Tuning a minibinder against PilT

The target is the twitching motility protein PilT from Cyanobacteriota: MNTPLRCVVDTSVCIKYFIADPLTTKVNQLFGHLANPQTEIFVPDLFYIESANVMWKYVRAKMYTAAEVQVDLATLKNFPLRVVSTADLMADAVTIALNHNISAYDACYVALSVQVGAILLTLDAKLVKALNNSHHNICLFNDFEFPPLPLI

The starting minibinder has this sequence: GRNYTDMSLDEIRDEVLEAFEERPDYWGDLPDVDFEEYLDELRNADDIEDFFQILLSYFGFDDIDEAESQGLTLNRLLANIIENR

In silico complex, binder last:
Amino acid sequence: MNTPLRCVVDTSVCIKYFIADPLTTKVNQLFGHLANPQTEIFVPDLFYIESANVMWKYVRAKMYTAAEVQVDLATLKNFPLRVVSTADLMADAVTIALNHNISAYDACYVALSVQVGAILLTLDAKLVKALNNSHHNICLFNDFEFPPLPLI
Amino acid sequence: GRNYTDMSLDEIRDEVLEAFEERPDYWGDLPDVDFEEYLDELRNADDIEDFFQILLSYFGFDDIDEAESQGLTLNRLLANIIENR
Repeated sequence: MNTPLRCVVDTSVCIKYFIADPLTTKVNQLFGHLANPQTEIFVPDLFYIESANVMWKYVRAKMYTAAEVQVDLATLKNFPLRVVSTADLMADAVTIALNHNISAYDACYVALSVQVGAILLTLDAKLVKALNNSHHNICLFNDFEFPPLPLI
Repeated sequence: GRNYTDMSLDEIRDEVLEAFEERPDYWGDLPDVDFEEYLDELRNADDIEDFFQILLSYFGFDDIDEAESQGLTLNRLLANIIENR
């Protein structure tokens, strides 16, 4: 019996789907789980503009073109992610940010993880460390092991 | 891929500055930054970490750890600059 993947992801993980990296294969595996309609990958709505902003910095660094950004943003928009409004997360996010001395932006992802009862996957090692030994369910993405894919 | 981070600071500085000065209209086209001021900062950087931070700041990243979490390592940035000159 296999439990479908349920997680929150942030931009640090997602960007490596588009920008080649040693972890791109593992990120492809993550998003490959979306072929199962029972998979739930959650993001706050601010995730999209954060992803666009990272790509914008890559264009400034001449590592990406504006045309490539537009193609990749269209691809990202089409991922069947579960989107939660920051308006529904912001009060919890501020409390978490104050308790752990992290930004409200990072705390928004933590708040979402609590609200939906799913592990937060991130490549931000400082964030993982800041929440270490707390009750928050967070994992460095490189250390995460995927559940088996469901039998068809 | 090449590993540019085996180079000394002086080698890295020489390669990056040559690349920037060879194509100043290309690398200096960012309207919100003073390219010549950043070139001077790169010339005066004391170690590789300072050099990398100056370079990141020019392209709009706040700090090394955030940039690296988003996939931008020093080696990747150097490869892009040196190979596109």

All structures and binding effects here are model predictions, and experiments might show something different.

The first design is V33T+Y58F+N84E. On the binder, Val33 grazes target Arg60, Tyr58 hydrogen-bonds to that arginine through a backbone contact, and Asn84 has no steady partner. Computed binding goes down. Thr33 gains a hydrogen bond to the arginine and Phe58 keeps the backbone bond, but binder Asp29 loses its salt bridge to target Lys62, which may outweigh the gain. The starting sequence remains the working design.

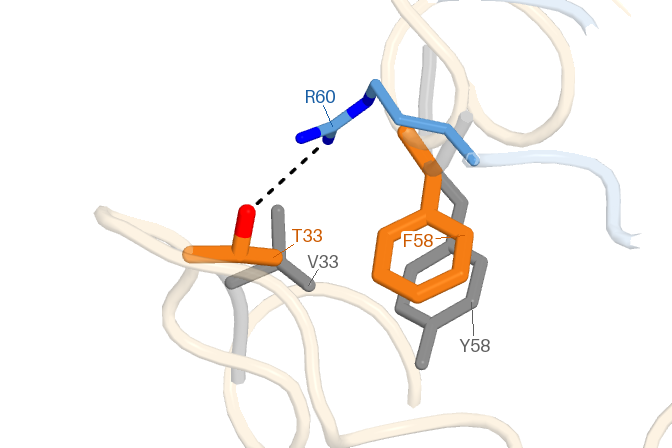
Y58F and V33T beside target Arg60, with old side chains in gray, new ones in orange and target residues in blue. The close-ups each come from a single predicted structure, whose polar contacts are dashed; the discussion ignores those that don't recur across predictions.

Y26G+F59W+N80M changes three contacting residues. Binder Tyr26 lies against target Lys62, Phe59 against target Arg60 and Ala61, and Asn80 against target Met63, each also making a hydrogen bond that involves backbone. This is expected to be a much weaker binder, and no reliable complex emerges. Removing one ring, enlarging another and giving up an amide could each be responsible.

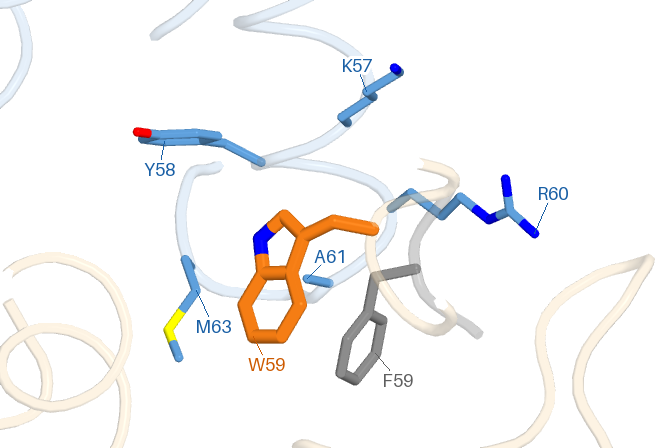
F59W with target Lys57, Tyr58, Arg60, Ala61 and Met63.

D29F replaces the binder aspartate that pairs with target Lys62. The mutation is expected to reduce affinity. The ring rests on target Arg60 and Lys62, but it cannot form a salt bridge, and the arginine also loses its bonds to binder Asp32 and Phe59. Charge pairing seems to serve this basic patch better than extra nonpolar surface.

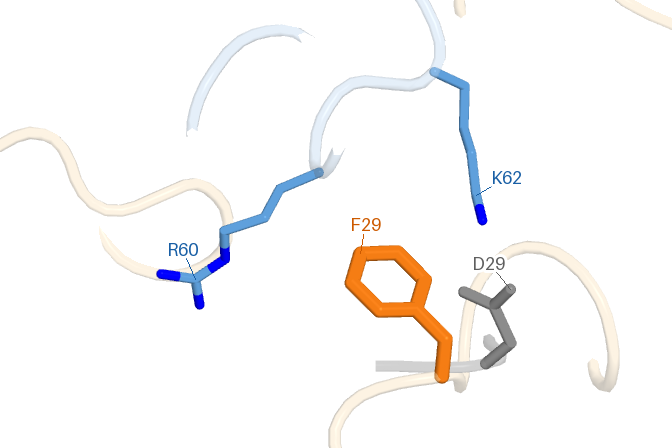
D29F with target Arg60 and Lys62.

In Q70W, the residue replaced is a binder glutamine that touches target Val54 and makes a backbone hydrogen bond with target Tyr58. The design is inferior by the score. Tryptophan keeps both contacts and reaches target Thr11 and Ser12, but binder Gly71 and Leu72 lose their backbone bonds to the tyrosine. The bulky ring probably displaces the loop that follows it.

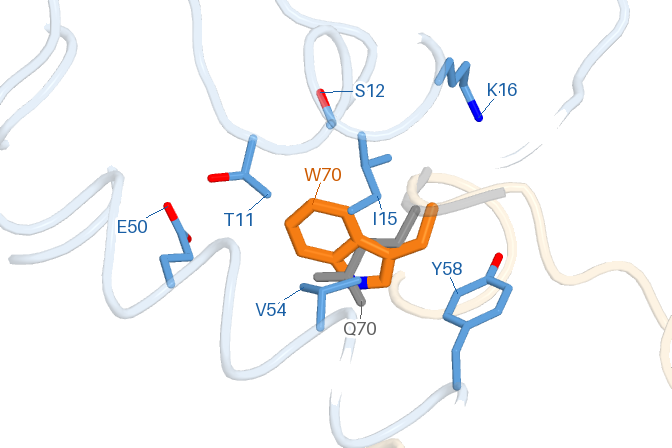
Q70W among target Thr11, Ser12, Ile15, Lys16, Glu50, Val54 and Tyr58.

L30V shortens a binder loop residue that leans on target Arg60. Computed binding falls. Valine still touches the arginine, but the salt bridges from binder Asp29 and Asp32 both disappear, as does the contact of binder Phe61 with target Tyr58. Leucine may hold the loop in the shape that presents its two acids.

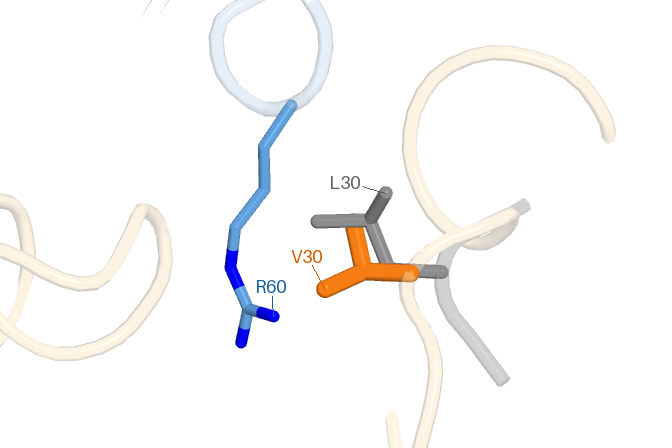
L30V next to target Arg60.

Y26H+F61Y+R76F alters binder Tyr26, on target Lys62; Phe61, on target Lys57 and Tyr58; and Arg76, which bonds to the backbone of target Ala20 and lies along target Met63. Affinity is expected to drop sharply. With no dependable pose the cause stays open, though phenylalanine certainly cannot donate the arginine's hydrogen bond. The starting sequence is still the working design.

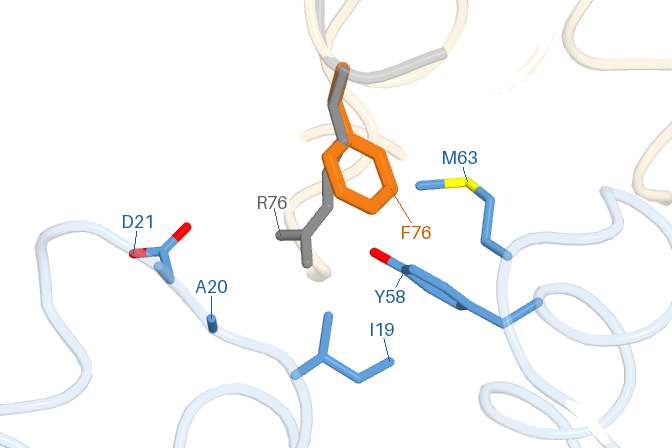
R76F, laid onto the earlier design's pose, with target Ile19, Ala20, Asp21, Tyr58 and Met63.

Next comes W27Y+F61W+Q70E. Binder Trp27 rests on target Lys62, Phe61 on target Lys57 and Tyr58, and Gln70 on target Val54. Computed binding goes up, and all three mutations enter the working design. Tyr27 keeps the lysine contact, Trp61 extends to target Ala61, and Glu70 adds a salt bridge to target Lys57, although binder Gly71 loses its backbone bond. The broader ring and the new charge pair are both plausible contributors, but their shares cannot be separated.

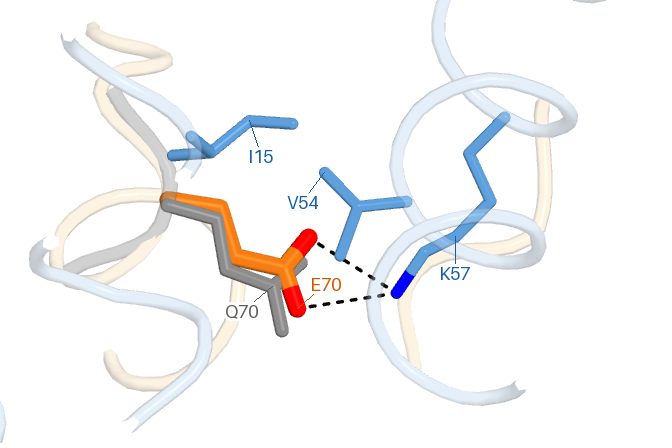
Q70E with target Ile15, Val54 and Lys57.

L30Q+F59R+E70Q replaces binder Leu30 and Phe59, both against target Arg60, along with the glutamate paired to target Lys57. A weaker binder is expected. Gln30 hydrogen-bonds to the arginine, but position 59 loses its backbone bond, position 70 its salt bridge, and binder Asn80 its bond to target Ala61. Removing an acid and adding a base probably suits this positive surface poorly.

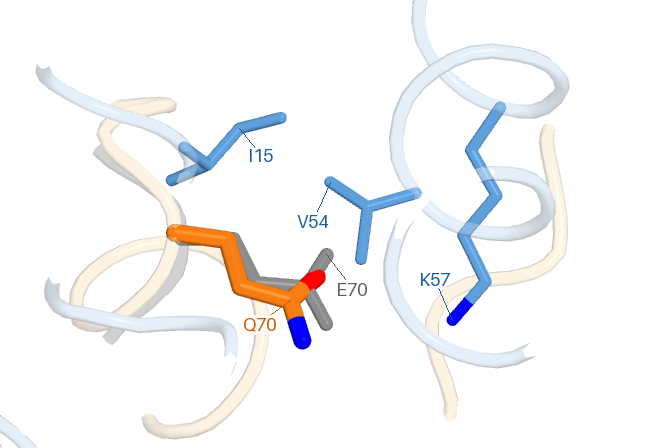
E70Q with target Ile15, Val54 and Lys57.

In Y27E+D29Q+E70Y, binder Tyr27 and Asp29 start out on target Lys62, and Glu70 on target Lys57. The combination is expected to reduce affinity. Glu27 finds no lasting partner and Gln29 merely rests on target Arg60. Tyr70 reaches target Thr11, Ser12 and Glu50, but the salt bridges from binder positions 29, 32 and 70 are gone, and the new contacts apparently do not repay them.

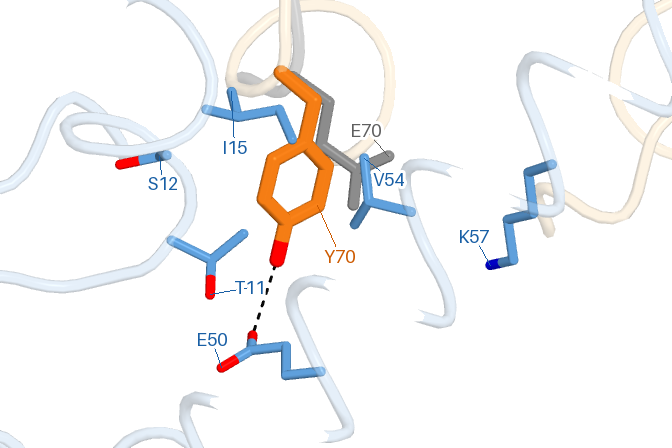
E70Y among target Thr11, Ser12, Ile15, Glu50, Val54 and Lys57.

M7L+R23N+S69Q changes binder Met7 and Arg23, which have no steady target contact, and Ser69, which only brushes target Ser12, Lys16, Leu123 and Asp124. The result is superior by the score and becomes the working design. Gln69 hydrogen-bonds to target Asp124 and makes a backbone bond with target Lys16, while binder Asp65 loses some packing on target Lys126. The longer amide seems to span a gap that serine cannot, though Leu7 and Asn23, still clear of the target, could help indirectly.

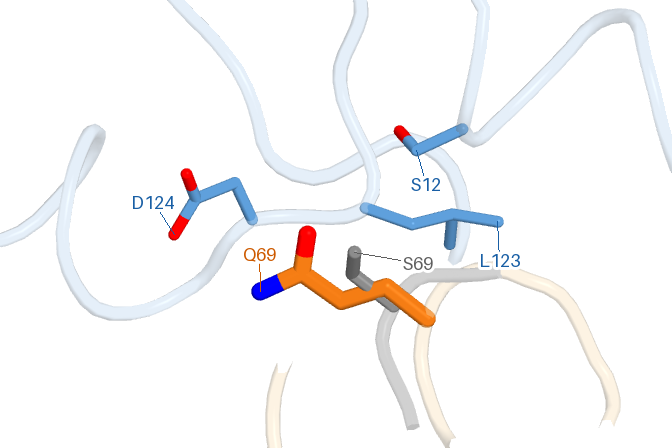
S69Q with target Ser12, Leu123 and Asp124.

V33E puts an acid where the binder's valine skims target Arg60. Computed binding is essentially unchanged, and the valine stays. Glu33 does form a salt bridge with the arginine, but binder Asp32 already pairs with it, so a second acid may have little to add.

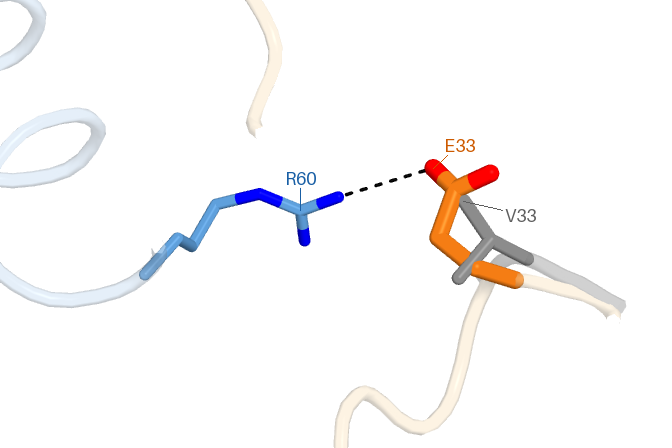
V33E beside target Arg60.

Y26W+E70R+L77S involves binder Tyr26 on target Lys62, Glu70 paired with target Lys57, and Leu77, which lightly touches target Ala61 and Met63. Computed binding falls steeply, and the complex cannot be placed with confidence. Arg70 would face the lysine with a like charge, while serine at 77 could weaken the binder's own helix packing. Neither explanation is tested alone.

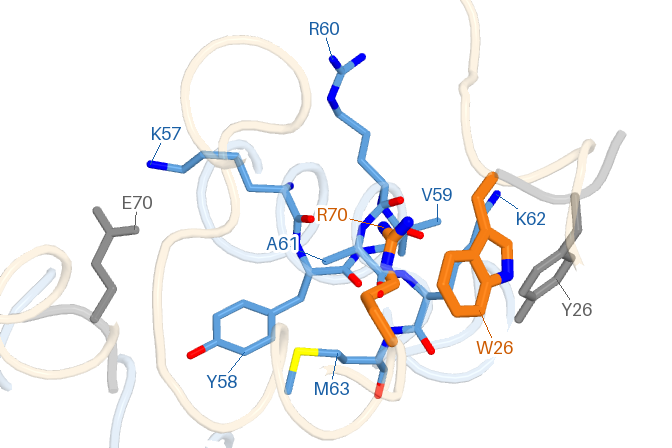
E70R and Y26W, laid onto the earlier design's pose, with target residues Lys57 through Met63.

F59H+G60K+E70D changes binder Phe59 on target Arg60 and Ala61, Gly60 at the edge of target Lys57 and Arg60, and Glu70 again. This is expected to be a weaker binder. His59 retains only the alanine contact, and Lys60 gains packing but brings its positive charge close to the arginine. Asp70 makes no salt bridge, which suggests that the acid here needs glutamate's length.

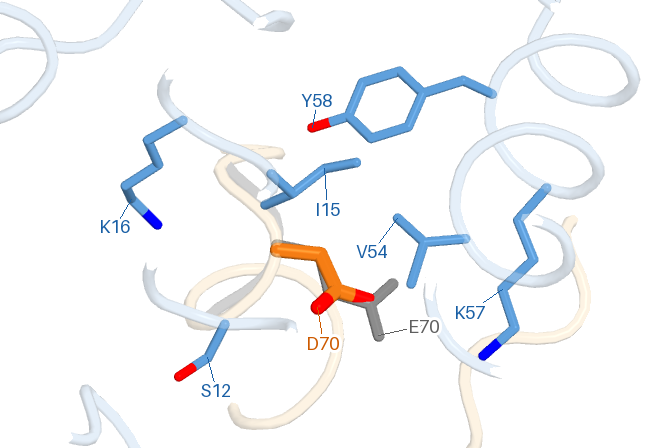
E70D among target Ser12, Ile15, Lys16, Val54, Lys57 and Tyr58.

L72K replaces a binder leucine that nestles against target Tyr58 and Met63 and makes a backbone bond with the tyrosine. Computed binding goes down. The lysine leaves both partners and hardly reaches target Asp21. Nearby binder residues pick up contacts, but Glu70 loses its own bond to the tyrosine. This spot appears to need a nonpolar side chain.

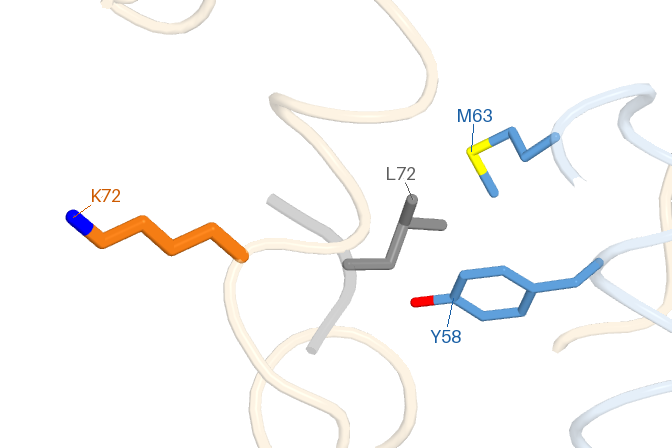
L72K with target Tyr58 and Met63.

Y27L+L30H+Q69S changes binder Tyr27 on target Lys62, Leu30 on target Arg60, and Gln69 on target Lys16 and Asp124. By the score, it is inferior. Leu27 drops out of contact and Ser69 loses the glutamine's hydrogen bonds. His30 bonds to the arginine, but binder Asp32 and Phe59 no longer do. The losses fit useful roles for a ring at 27 and an amide at 69, without isolating either.

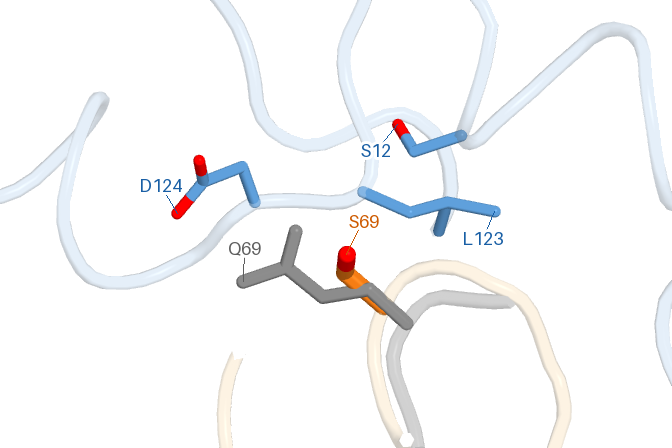
Q69S with target Ser12, Leu123 and Asp124.

In E66R+R76F+L77I, binder Glu66 begins paired with target Lys57, Arg76 bonded to target Ala20, and Leu77 just within reach of target Ala61 and Met63. The set is expected to reduce affinity greatly, and it yields no trustworthy pose. Reversing a charge beside the lysine is one likely cause. R76F also appeared in an earlier design that lost its pose, though again with other mutations.

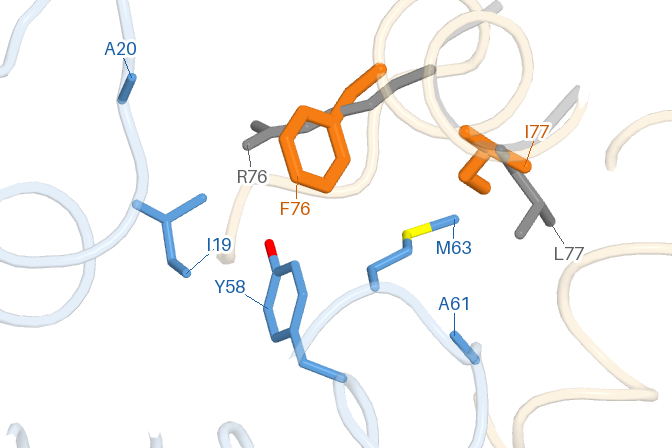
R76F and L77I with target Ile19, Ala20, Tyr58, Ala61 and Met63.

Y38F removes a hydroxyl from the binder's second helix, at a residue with no steady target contact. The mutation is expected to enhance affinity and joins the working design. Phe38 makes no lasting contact either, so the interface does not explain the gain. Better packing within the binder is one possibility.

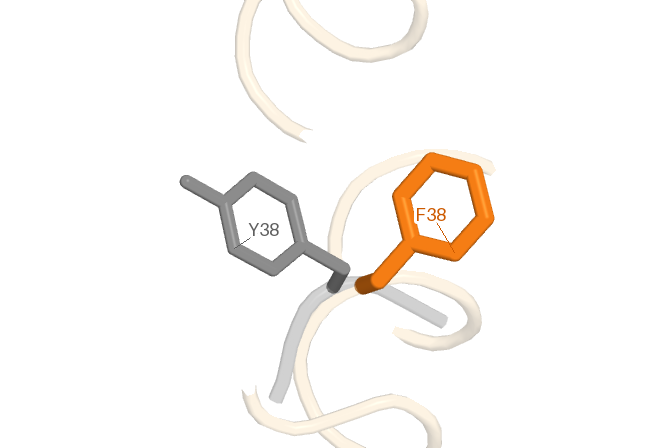
Y38F, with no target residue near enough to be drawn.

D65E+L77I+N80I changes binder Asp65, paired with target Lys126; Leu77, at the fringe of target Ala61 and Met63; and Asn80, which bonds to that alanine's backbone. Computed binding goes down a long way. Glu65 keeps the salt bridge but approaches the like charge of target Asp124, Ile77 falls out of contact, and Ile80 touches the methionine without the hydrogen bond. Repulsion and a backbone group left without its partner may both contribute.

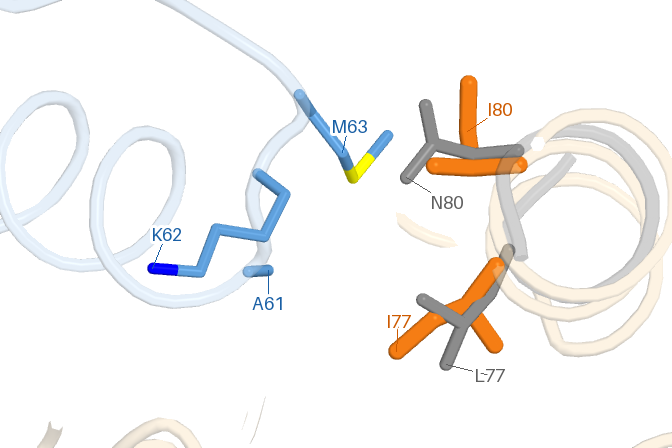
N80I and L77I with target Ala61, Lys62 and Met63.

Y58V replaces the binder tyrosine that has a backbone hydrogen bond with target Arg60. Computed binding stays about level, so the working design keeps tyrosine. Valine preserves the bond, as phenylalanine did, suggesting that the main chain matters here more than the ring.

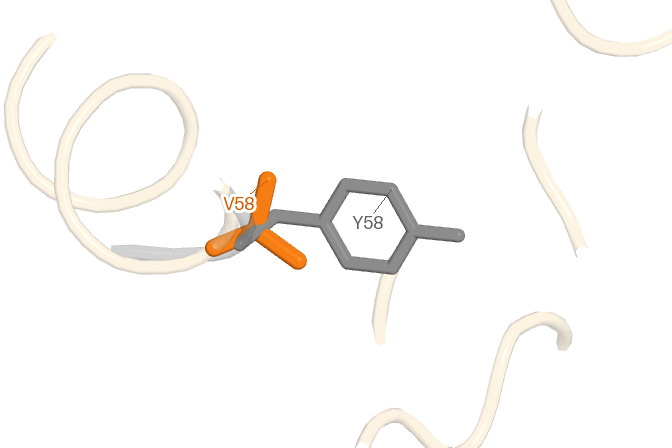
Y58V, with no target residue close enough to be shown.

The best design overall carries M7L+R23N+W27Y+Y38F+F61W+S69Q+Q70E. It has a confidently modelled interface and is expected to be a much stronger binder than the starting sequence.

Its sequence is: GRNYTDLSLDEIRDEVLEAFEENPDYYGDLPDVDFEEFLDELRNADDIEDFFQILLSYFGWDDIDEAEQEGLTLNRLLANIIENR

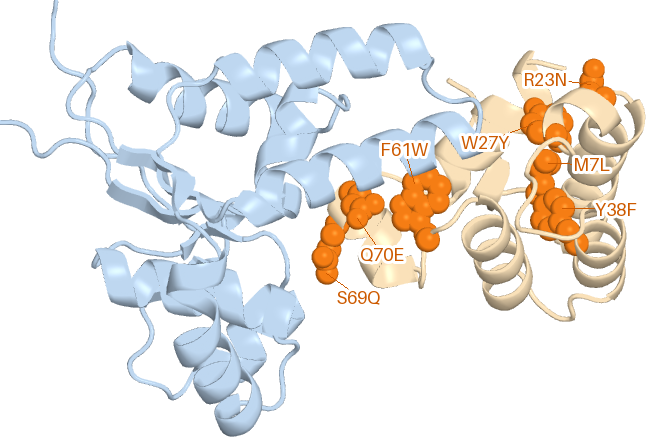
The final complex, with the target in pale blue, the binder in pale orange and side chains that differ from the start as orange spheres.

The predictions favor a binder that surrounds the target's stretch from Lys57 to Met63 with acids and nonpolar side chains. Binder Asp29 and Asp32 pair with target Lys62 and Arg60, Glu66 and Glu70 with target Lys57, and Asp65 with target Lys126. Rings at binder positions 26, 27, 59 and 61 cover the long basic side chains and target Ala61 and Tyr58, while leucines suit positions 30 and 72. Binder Gln69, Arg76 and Asn80 supply hydrogen bonds to target Asp124 and the backbone of target Ala20 and Ala61. The single mutations give the firmest evidence, favoring Asp29, Leu30, Leu72 and Phe38 in the binder, with some freedom at 33 and 58.

The predictions disfavor positive charge near target Lys57 and Arg60, a bulky ring or short acid at binder position 70, and nonpolar replacements at 76 and 80, although most of that evidence comes from combined mutations. They also argue against gaining a contact at the expense of the salt bridges and backbone hydrogen bonds around it.